The target was a DUF559 domain-containing protein from Brevundimonas.

Target sequence: MPDGISYTRAKAMRRVMTPPEARLWACLRGSRFRNLKYRRQHPVGPYILDFYCAAARLGVEIDGMGHASDEQAAHDRRRTAWLGGQGIKVIRLRAEDVRTELDGVLTFIGEAVRARLRD

Starting nanobody, numbered sequentially along its chain: QVQLVESGGGLVQAGGSLRLSCAVSGRLFGLYLNGWFRQAPGKEREFVAGIDGSGRSAYVADSAKGRFTISRDNAKNSVYLQMDSLKPEDTALYYCAAFANYTGETRLDESEVVYWGQGTQVTVSS

This is the structural model for those sequences.
Amino acid sequence: MPDGISYTRAKAMRRVMTPPEARLWACLRGSRFRNLKYRRQHPVGPYILDFYCAAARLGVEIDGMGHASDEQAAHDRRRTAWLGGQGIKVIRLRAEDVRTELDGVLTFIGEAVRARLRD
Amino acid sequence: QVQLVESGGGLVQAGGSLRLSCAVSGRLFGLYLNGWFRQAPGKEREFVAGIDGSGRSAYVADSAKGRFTISRDNAKNSVYLQMDSLKPEDTALYYCAAFANYTGETRLDESEVVYWGQGTQVTVSS
């Protein structure tokens, strides 16, 4: 069983979305986008992905403009390496692109999914 | 939809230079990692150079390292391959390619290319 704190935290995060997350999720949920299932706030090992398509093993994350520190960069490298070991790749989207260029963002996600499914 | 159109190929003498251009149509050009591949007659297509969406991280294959430089101009939606000190072995059809820009990825594998250009011929005479 997952520990109670991790399970509760994951459920709470699924109910609370930032505006760009909500905008993208409205397009992805219910297999609306190219008939593929996406999950939001998907736990995988020690990490949680904003959105995840299991069929393509593709994570999709929306970054705000945060402060990049050496510690944060090191964490990101460890996370990327761990996910890669699981066969999972991640694309990062800027919140502004989701806000102002949503159709292009969806096209990009579809392209990344197609590339993953070719093999 | 993204379209890639190469230009700048041609015939050049060994030791010469050429600059290849790739005009990229479509929105969100900066989301893509872009690169160049080439295919010589009778050989497999091979990676030449790649550059991320910001233009700050670039990688050049060992066979071209020190001679070729990749760059991009996001204001013009263009990617460039400057080829100096050309050798007859550089003779090939050169393709512009666009990749999904996965976090932490620096490998540019042909299997991950999302869009290809039509190719531009480079011929280096001895």

All structures and effects on binding were predicted by computation, and none was measured.

The first step gave the binder lysine in place of Tyr32 and isoleucine in place of Asn101, and it ranked far lower than the start. The variant could not be placed reliably. Tyr32 had lain against target Phe108 and hydrogen-bonded to Glu111, whereas Asn101 made only marginal contact, so losing the tyrosine was the likelier cause.

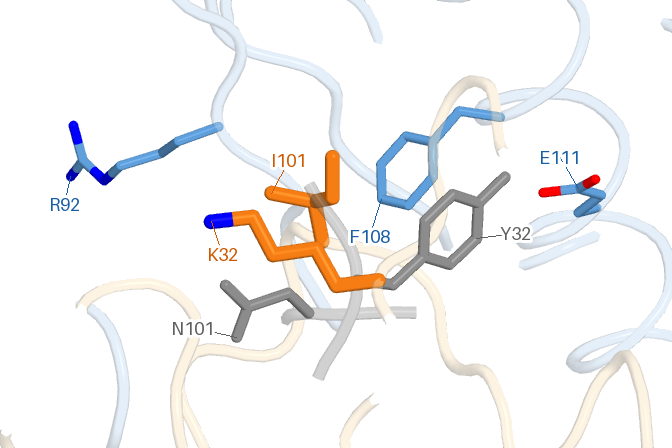
Lysine in place of Tyr32 and isoleucine in place of Asn101, overlaid on the earlier pose, with old side chains gray, new ones orange, and target Arg92, Phe108 and Glu111 blue. These views use one predicted model apiece and draw its polar contacts as dashes; the text counts only contacts that most of the models share.

Aspartate in place of both Glu105 and Glu112 left the ranking about level, and the start remained the working design. The salt bridge to target Lys89 passed from binder position 112 to 105, apparently an even exchange.

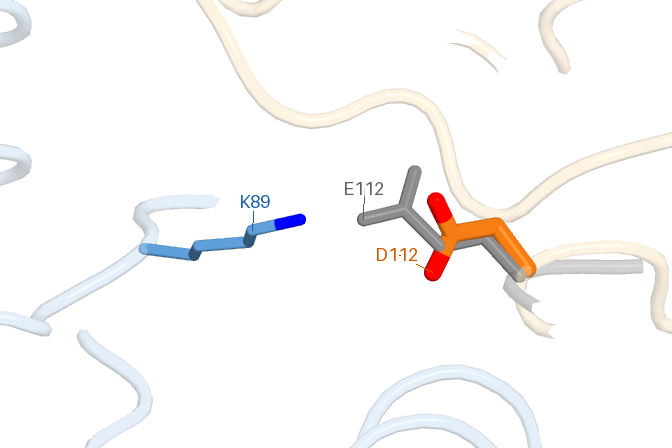
Aspartate in place of Glu112, with target Lys89.

With phenylalanine in place of Tyr102 and tyrosine in place of Glu112, the binder ranked higher and became the working design. Phe102 retained contact with target Leu58, Lys89 and Ile91 and also reached Ala112, Ala115 and Arg116, suggesting that a ring without a hydroxyl suited this largely nonpolar patch. Binder Tyr112 traded the Lys89 salt bridge for packing and a hydrogen bond with target Asp119, which also paired with binder Arg107. Either change could have supplied the gain.

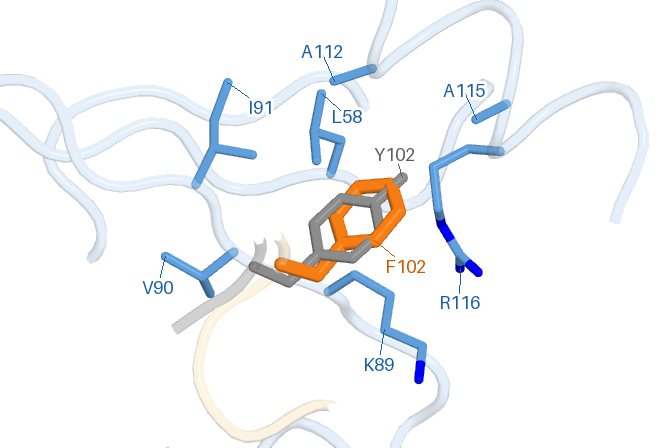
Phenylalanine in place of Tyr102, among target Leu58, Lys89, Ile91, Ala112, Ala115 and Arg116.

Glycine in place of Tyr112 with leucine in place of Val113 was computed to be roughly neutral and was not kept. The links from binder positions 107 and 112 to target Asp119 disappeared, perhaps offset by a backbone hydrogen bond from Leu113 to target Arg118 and contact between binder Ala100 and target Ala112.

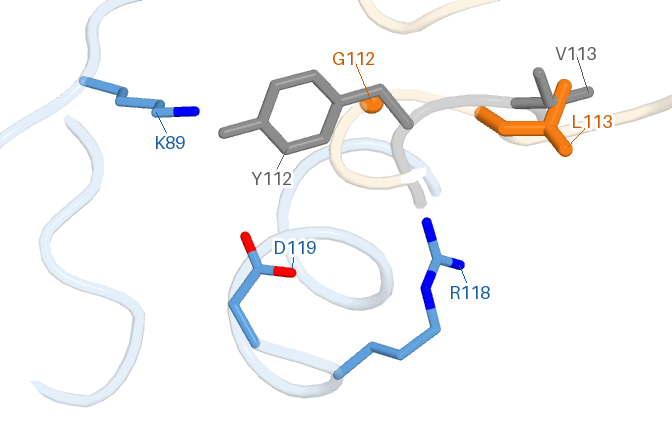
Glycine in place of Tyr112 and leucine in place of Val113, with target Lys89, Arg118 and Asp119.

Isoleucine in place of both Gly104 and Glu105 ranked far worse. Neither new side chain held a contact, the salt bridge from Glu105 to target Lys89 was lost, and the binder shifted, drawing Phe102 off target Leu58 and Arg116. The loop may have needed the charge, the flexibility of glycine, or both.

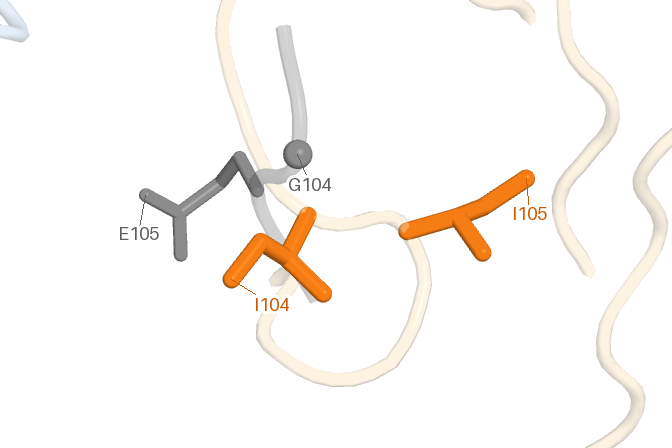
Isoleucine in place of Gly104 and Glu105, with the old binder overlaid on the new pose.

Arginine in place of Gly30 and valine in place of Thr103 were computed to be favorable together and were carried forward. Arg30 formed a salt bridge with target Asp97, though close to the like charge of Arg94. Val103 preserved the main-chain hydrogen bond to target Val90 and exchanged the threonine's additional hydrogen bond for contact with Ile91, plausibly a good nonpolar fit along this strand.

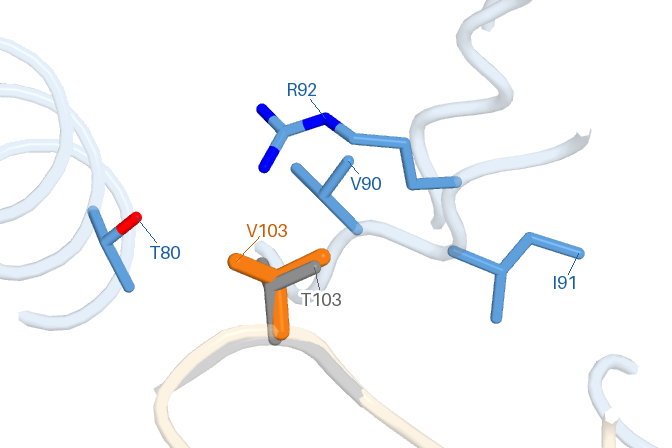
Valine in place of Thr103, with target Thr80, Val90, Ile91 and Arg92.

The next step put tryptophan in place of both Leu28 and Phe102 and ranked far lower. No dependable binding arrangement emerged. Leu28 had nestled among target Asp97, Glu101, Gly104 and Val105, and Phe102 was also well surrounded, so two larger rings may have been too much to accommodate.

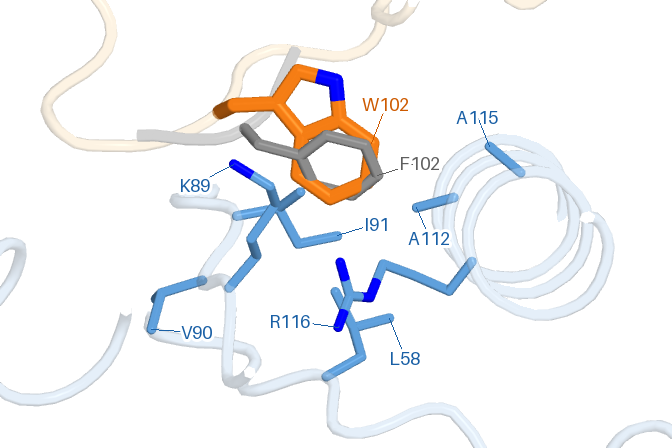
Tryptophan in place of Phe102, with target Leu58, Lys89, Ile91, Ala112 and Arg116.

Serine in place of Ala58 with leucine in place of Asp109 ranked better, and both entered the working design. Neither position had a lasting contact with the target before or after, so the contacts did not explain the gain.

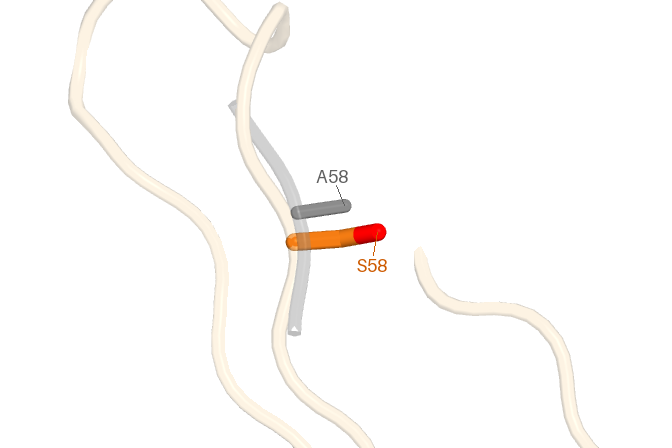
Serine in place of Ala58 in the binder.

Tyrosine in place of Leu28, paired with glutamine in place of Ser111, was computed to be unfavorable. Gln111 kept the backbone hydrogen bond to target Arg118. Tyr28 gained hydrogen bonds to target Asp103 and Gly104 but left Asp97 and Val105, suggesting that leucine's fit was worth more than the added polar contacts.

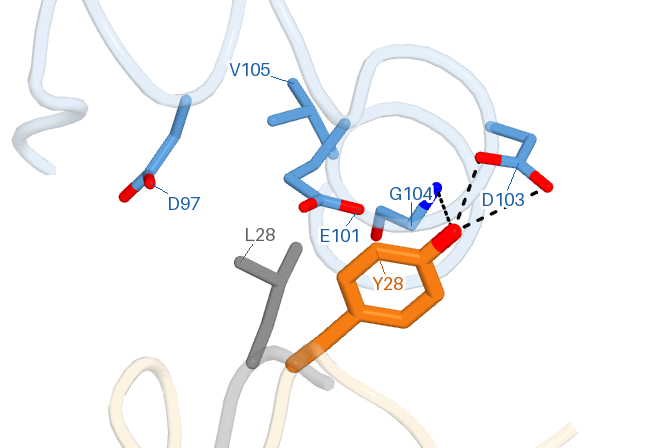
Tyrosine in place of Leu28, with target Asp97, Glu101, Asp103, Gly104 and Val105.

The binder ranked far worse with aspartate in place of Tyr32 and asparagine in place of Val114, and its position on the target became uncertain. Both original residues had rested against target Glu111. The changes removed nonpolar surface there and probably brought an acid near that glutamate.

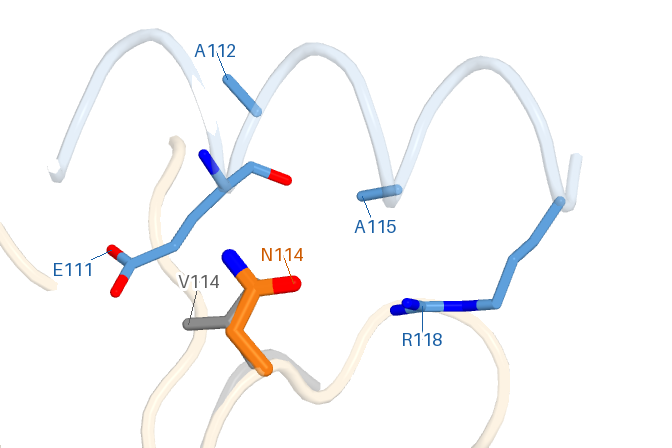
Asparagine in place of Val114, overlaid on the earlier pose, with target Glu111, Ala112, Ala115 and Arg118.

Tyrosine in place of both Ser111 and Val114 was computed to be strongly unfavorable. Tyr111 met target Arg118, while Tyr114 lay against target Arg114 and Ala115 instead of Glu111. Binder Asn101 lost contact with target Phe108, and binder Val113 lost its backbone hydrogen bond to Arg118, so the bulky rings may have unsettled the loop.

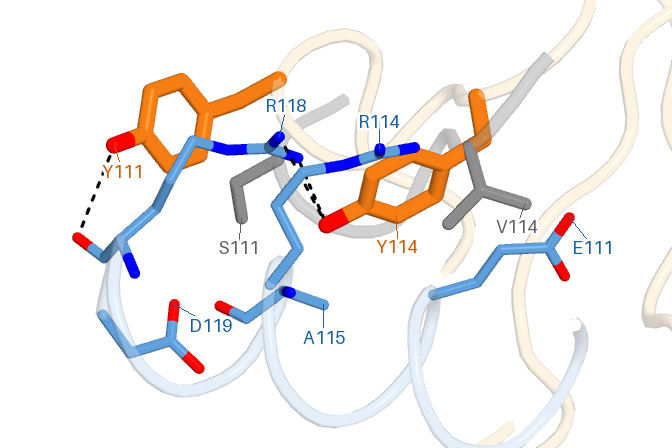
Tyrosine in place of Ser111 and Val114, with target Glu111, Arg114, Ala115, Arg118 and Asp119.

Asparagine in place of Arg27 with tryptophan in place of Phe102 ranked lower. Trp102 kept the phenylalanine's partners, but position 27 lost its salt bridge to target Glu101, and binder Ser111 lost its hydrogen bond to target Arg118. The effects of charge and ring size could not be separated here.

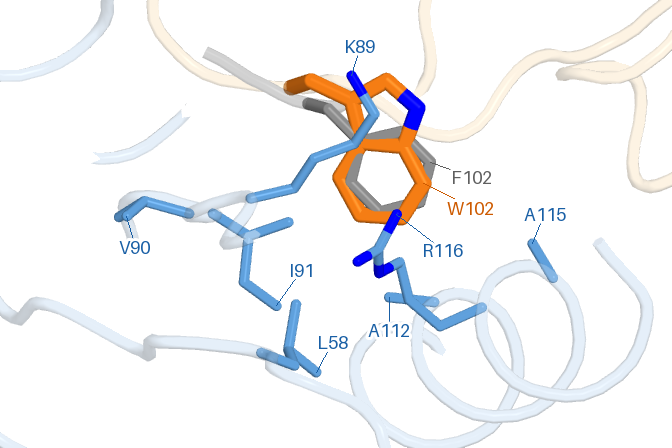
Tryptophan in place of Phe102, among target Leu58, Lys89, Ile91, Ala112, Ala115 and Arg116.

A step with glutamate in place of Tyr32 and aspartate in place of Glu105 ranked far lower. Asp105 maintained the salt bridge to target Lys89, but Glu32 abandoned target Phe108 and Glu111 for Arg94, and binder Leu28 and Arg30 lost their hold on target Asp97. The new ion pair seemed a poor substitute for the aromatic ring.

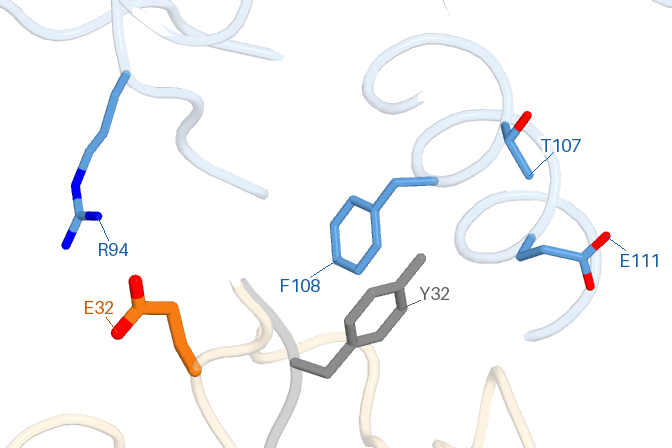
Glutamate in place of Tyr32, with target Arg94, Thr107, Phe108 and Glu111.

Leucine in place of Tyr32, again with aspartate in place of Glu105, ranked worse. Leu32 still touched target Phe108 but no longer engaged Glu111. With the accompanying change identical, the milder loss suggested that this site preferred a hydrophobic side chain to an acid.

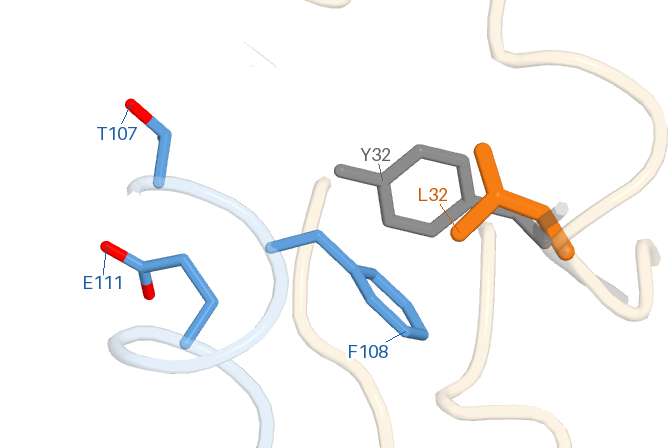
Leucine in place of Tyr32, with target Thr107, Phe108 and Glu111.

Tryptophan in place of Tyr32 and methionine in place of Ser111 were together computed to be unfavorable. Met111 kept the backbone bond to target Arg118 and added contact with Asp119. Trp32 covered target Phe108 and Glu111, but that glutamate lost its hydrogen bonds from binder positions 32 and 115, implying that tyrosine's hydroxyl mattered alongside its ring.

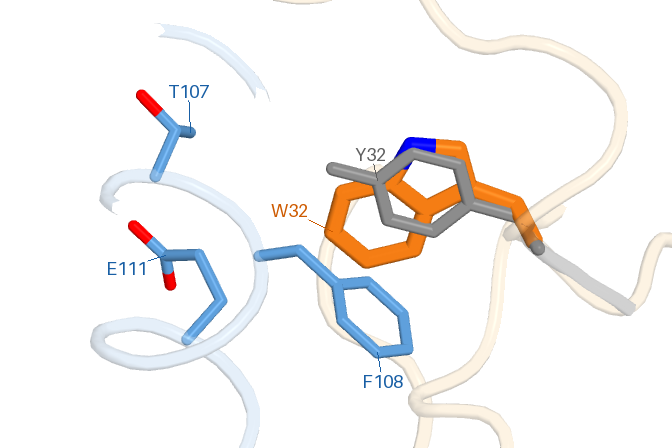
Tryptophan in place of Tyr32, with target Thr107, Phe108 and Glu111.

With glutamine in place of Phe99 and alanine in place of Val114, the variant ranked higher and became the working design. Position 99 made no stable target contact in either form, and Ala114 still met target Glu111. Binder Leu31, Ala100 and Glu105 gained packing against target Leu93, Phe108 and Lys89, respectively, although other contacts lapsed, including the salt bridge from binder Arg30 to target Asp97. The benefit may have come indirectly, through resettling of the loops.

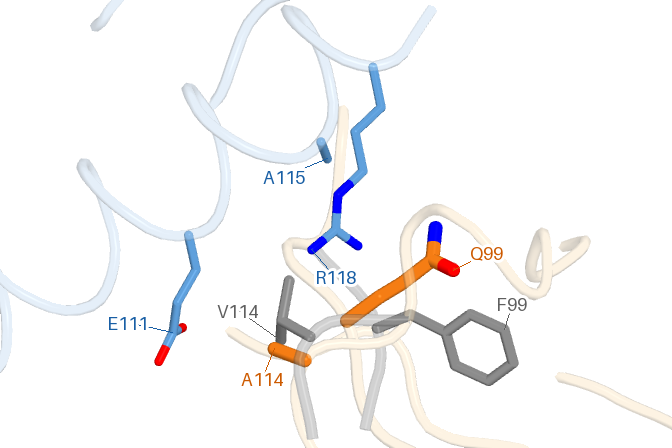
Glutamine in place of Phe99 and alanine in place of Val114, with target Glu111, Ala115 and Arg118.

Isoleucine in place of Leu31 with glycine in place of Glu105 ranked lower. The differently branched Ile31 reached target Phe108 but not Leu93, and Gly105 had no side chain to pair with target Lys89. Either loss could have accounted for the decline.

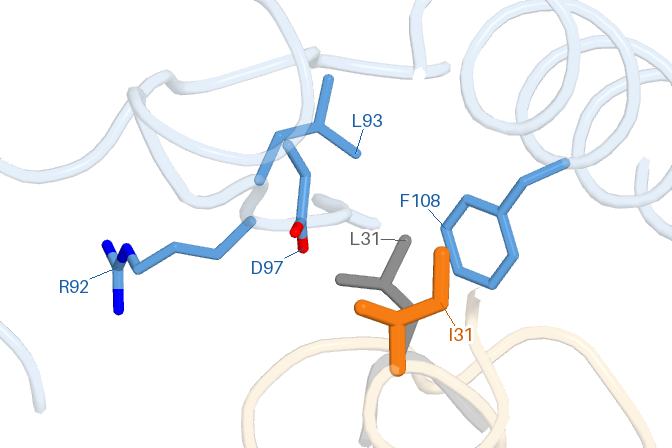
Isoleucine in place of Leu31, with target Arg92, Leu93, Asp97 and Phe108.

Proline in place of Arg27 and arginine in place of Asn101 left the ranking essentially unchanged and were not adopted. Arg101 only grazed the target, as asparagine had. The salt bridge to target Glu101 vanished, as did contact between binder Leu31 and target Leu93, suggesting that neither was essential.

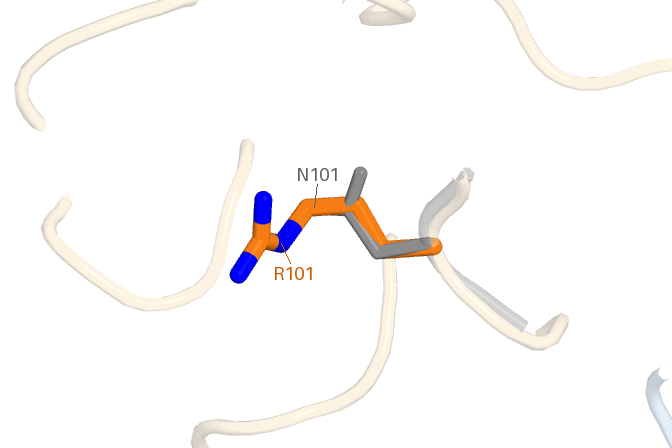
Arginine in place of Asn101 in the binder.

The best design overall carried Arg30, Ser58, Gln99, Phe102, Val103, Leu109, Tyr112 and Ala114. It ranked far higher than the start, and its interface was predicted with confidence.

Final sequence: QVQLVESGGGLVQAGGSLRLSCAVSGRLFRLYLNGWFRQAPGKEREFVAGIDGSGRSSYVADSAKGRFTISRDNAKNSVYLQMDSLKPEDTALYYCAAQANFVGETRLLESYVAYWGQGTQVTVSS

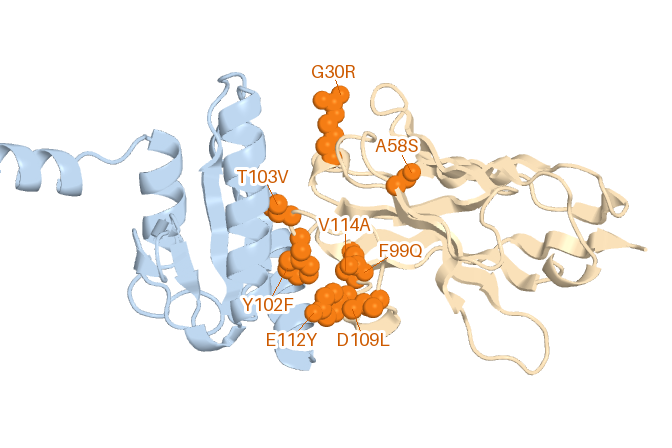
The final complex, with the target pale blue, the binder pale orange and the side chains that differ from the start as orange spheres.

The predictions favored a binder that covered the target's nonpolar surface with closely fitting side chains. In CDR1, this meant leucine at 28 against target Val105, leucine at 31 against Phe108, and especially tyrosine at 32, whose ring met Phe108 while its hydroxyl joined binder Tyr115 in bonding to target Glu111. In CDR3, it meant phenylalanine at 102 between the target's strands and helix, valine at 103 with its backbone paired to target Val90, an acid at 105 for target Lys89, and a small nonpolar residue at 114. Binder Ser111 and Tyr112 held the target's Arg118 and Asp119, although position 112 appeared tolerant.

The predictions disfavored replacing binder Tyr32, introducing larger rings at 28, 102 or 114, and putting bulky hydrophobic residues at 104 and 105. Because changes came in pairs, these preferences remained inferences, but new hydrogen bonds or salt bridges repeatedly failed to compensate for disturbed packing.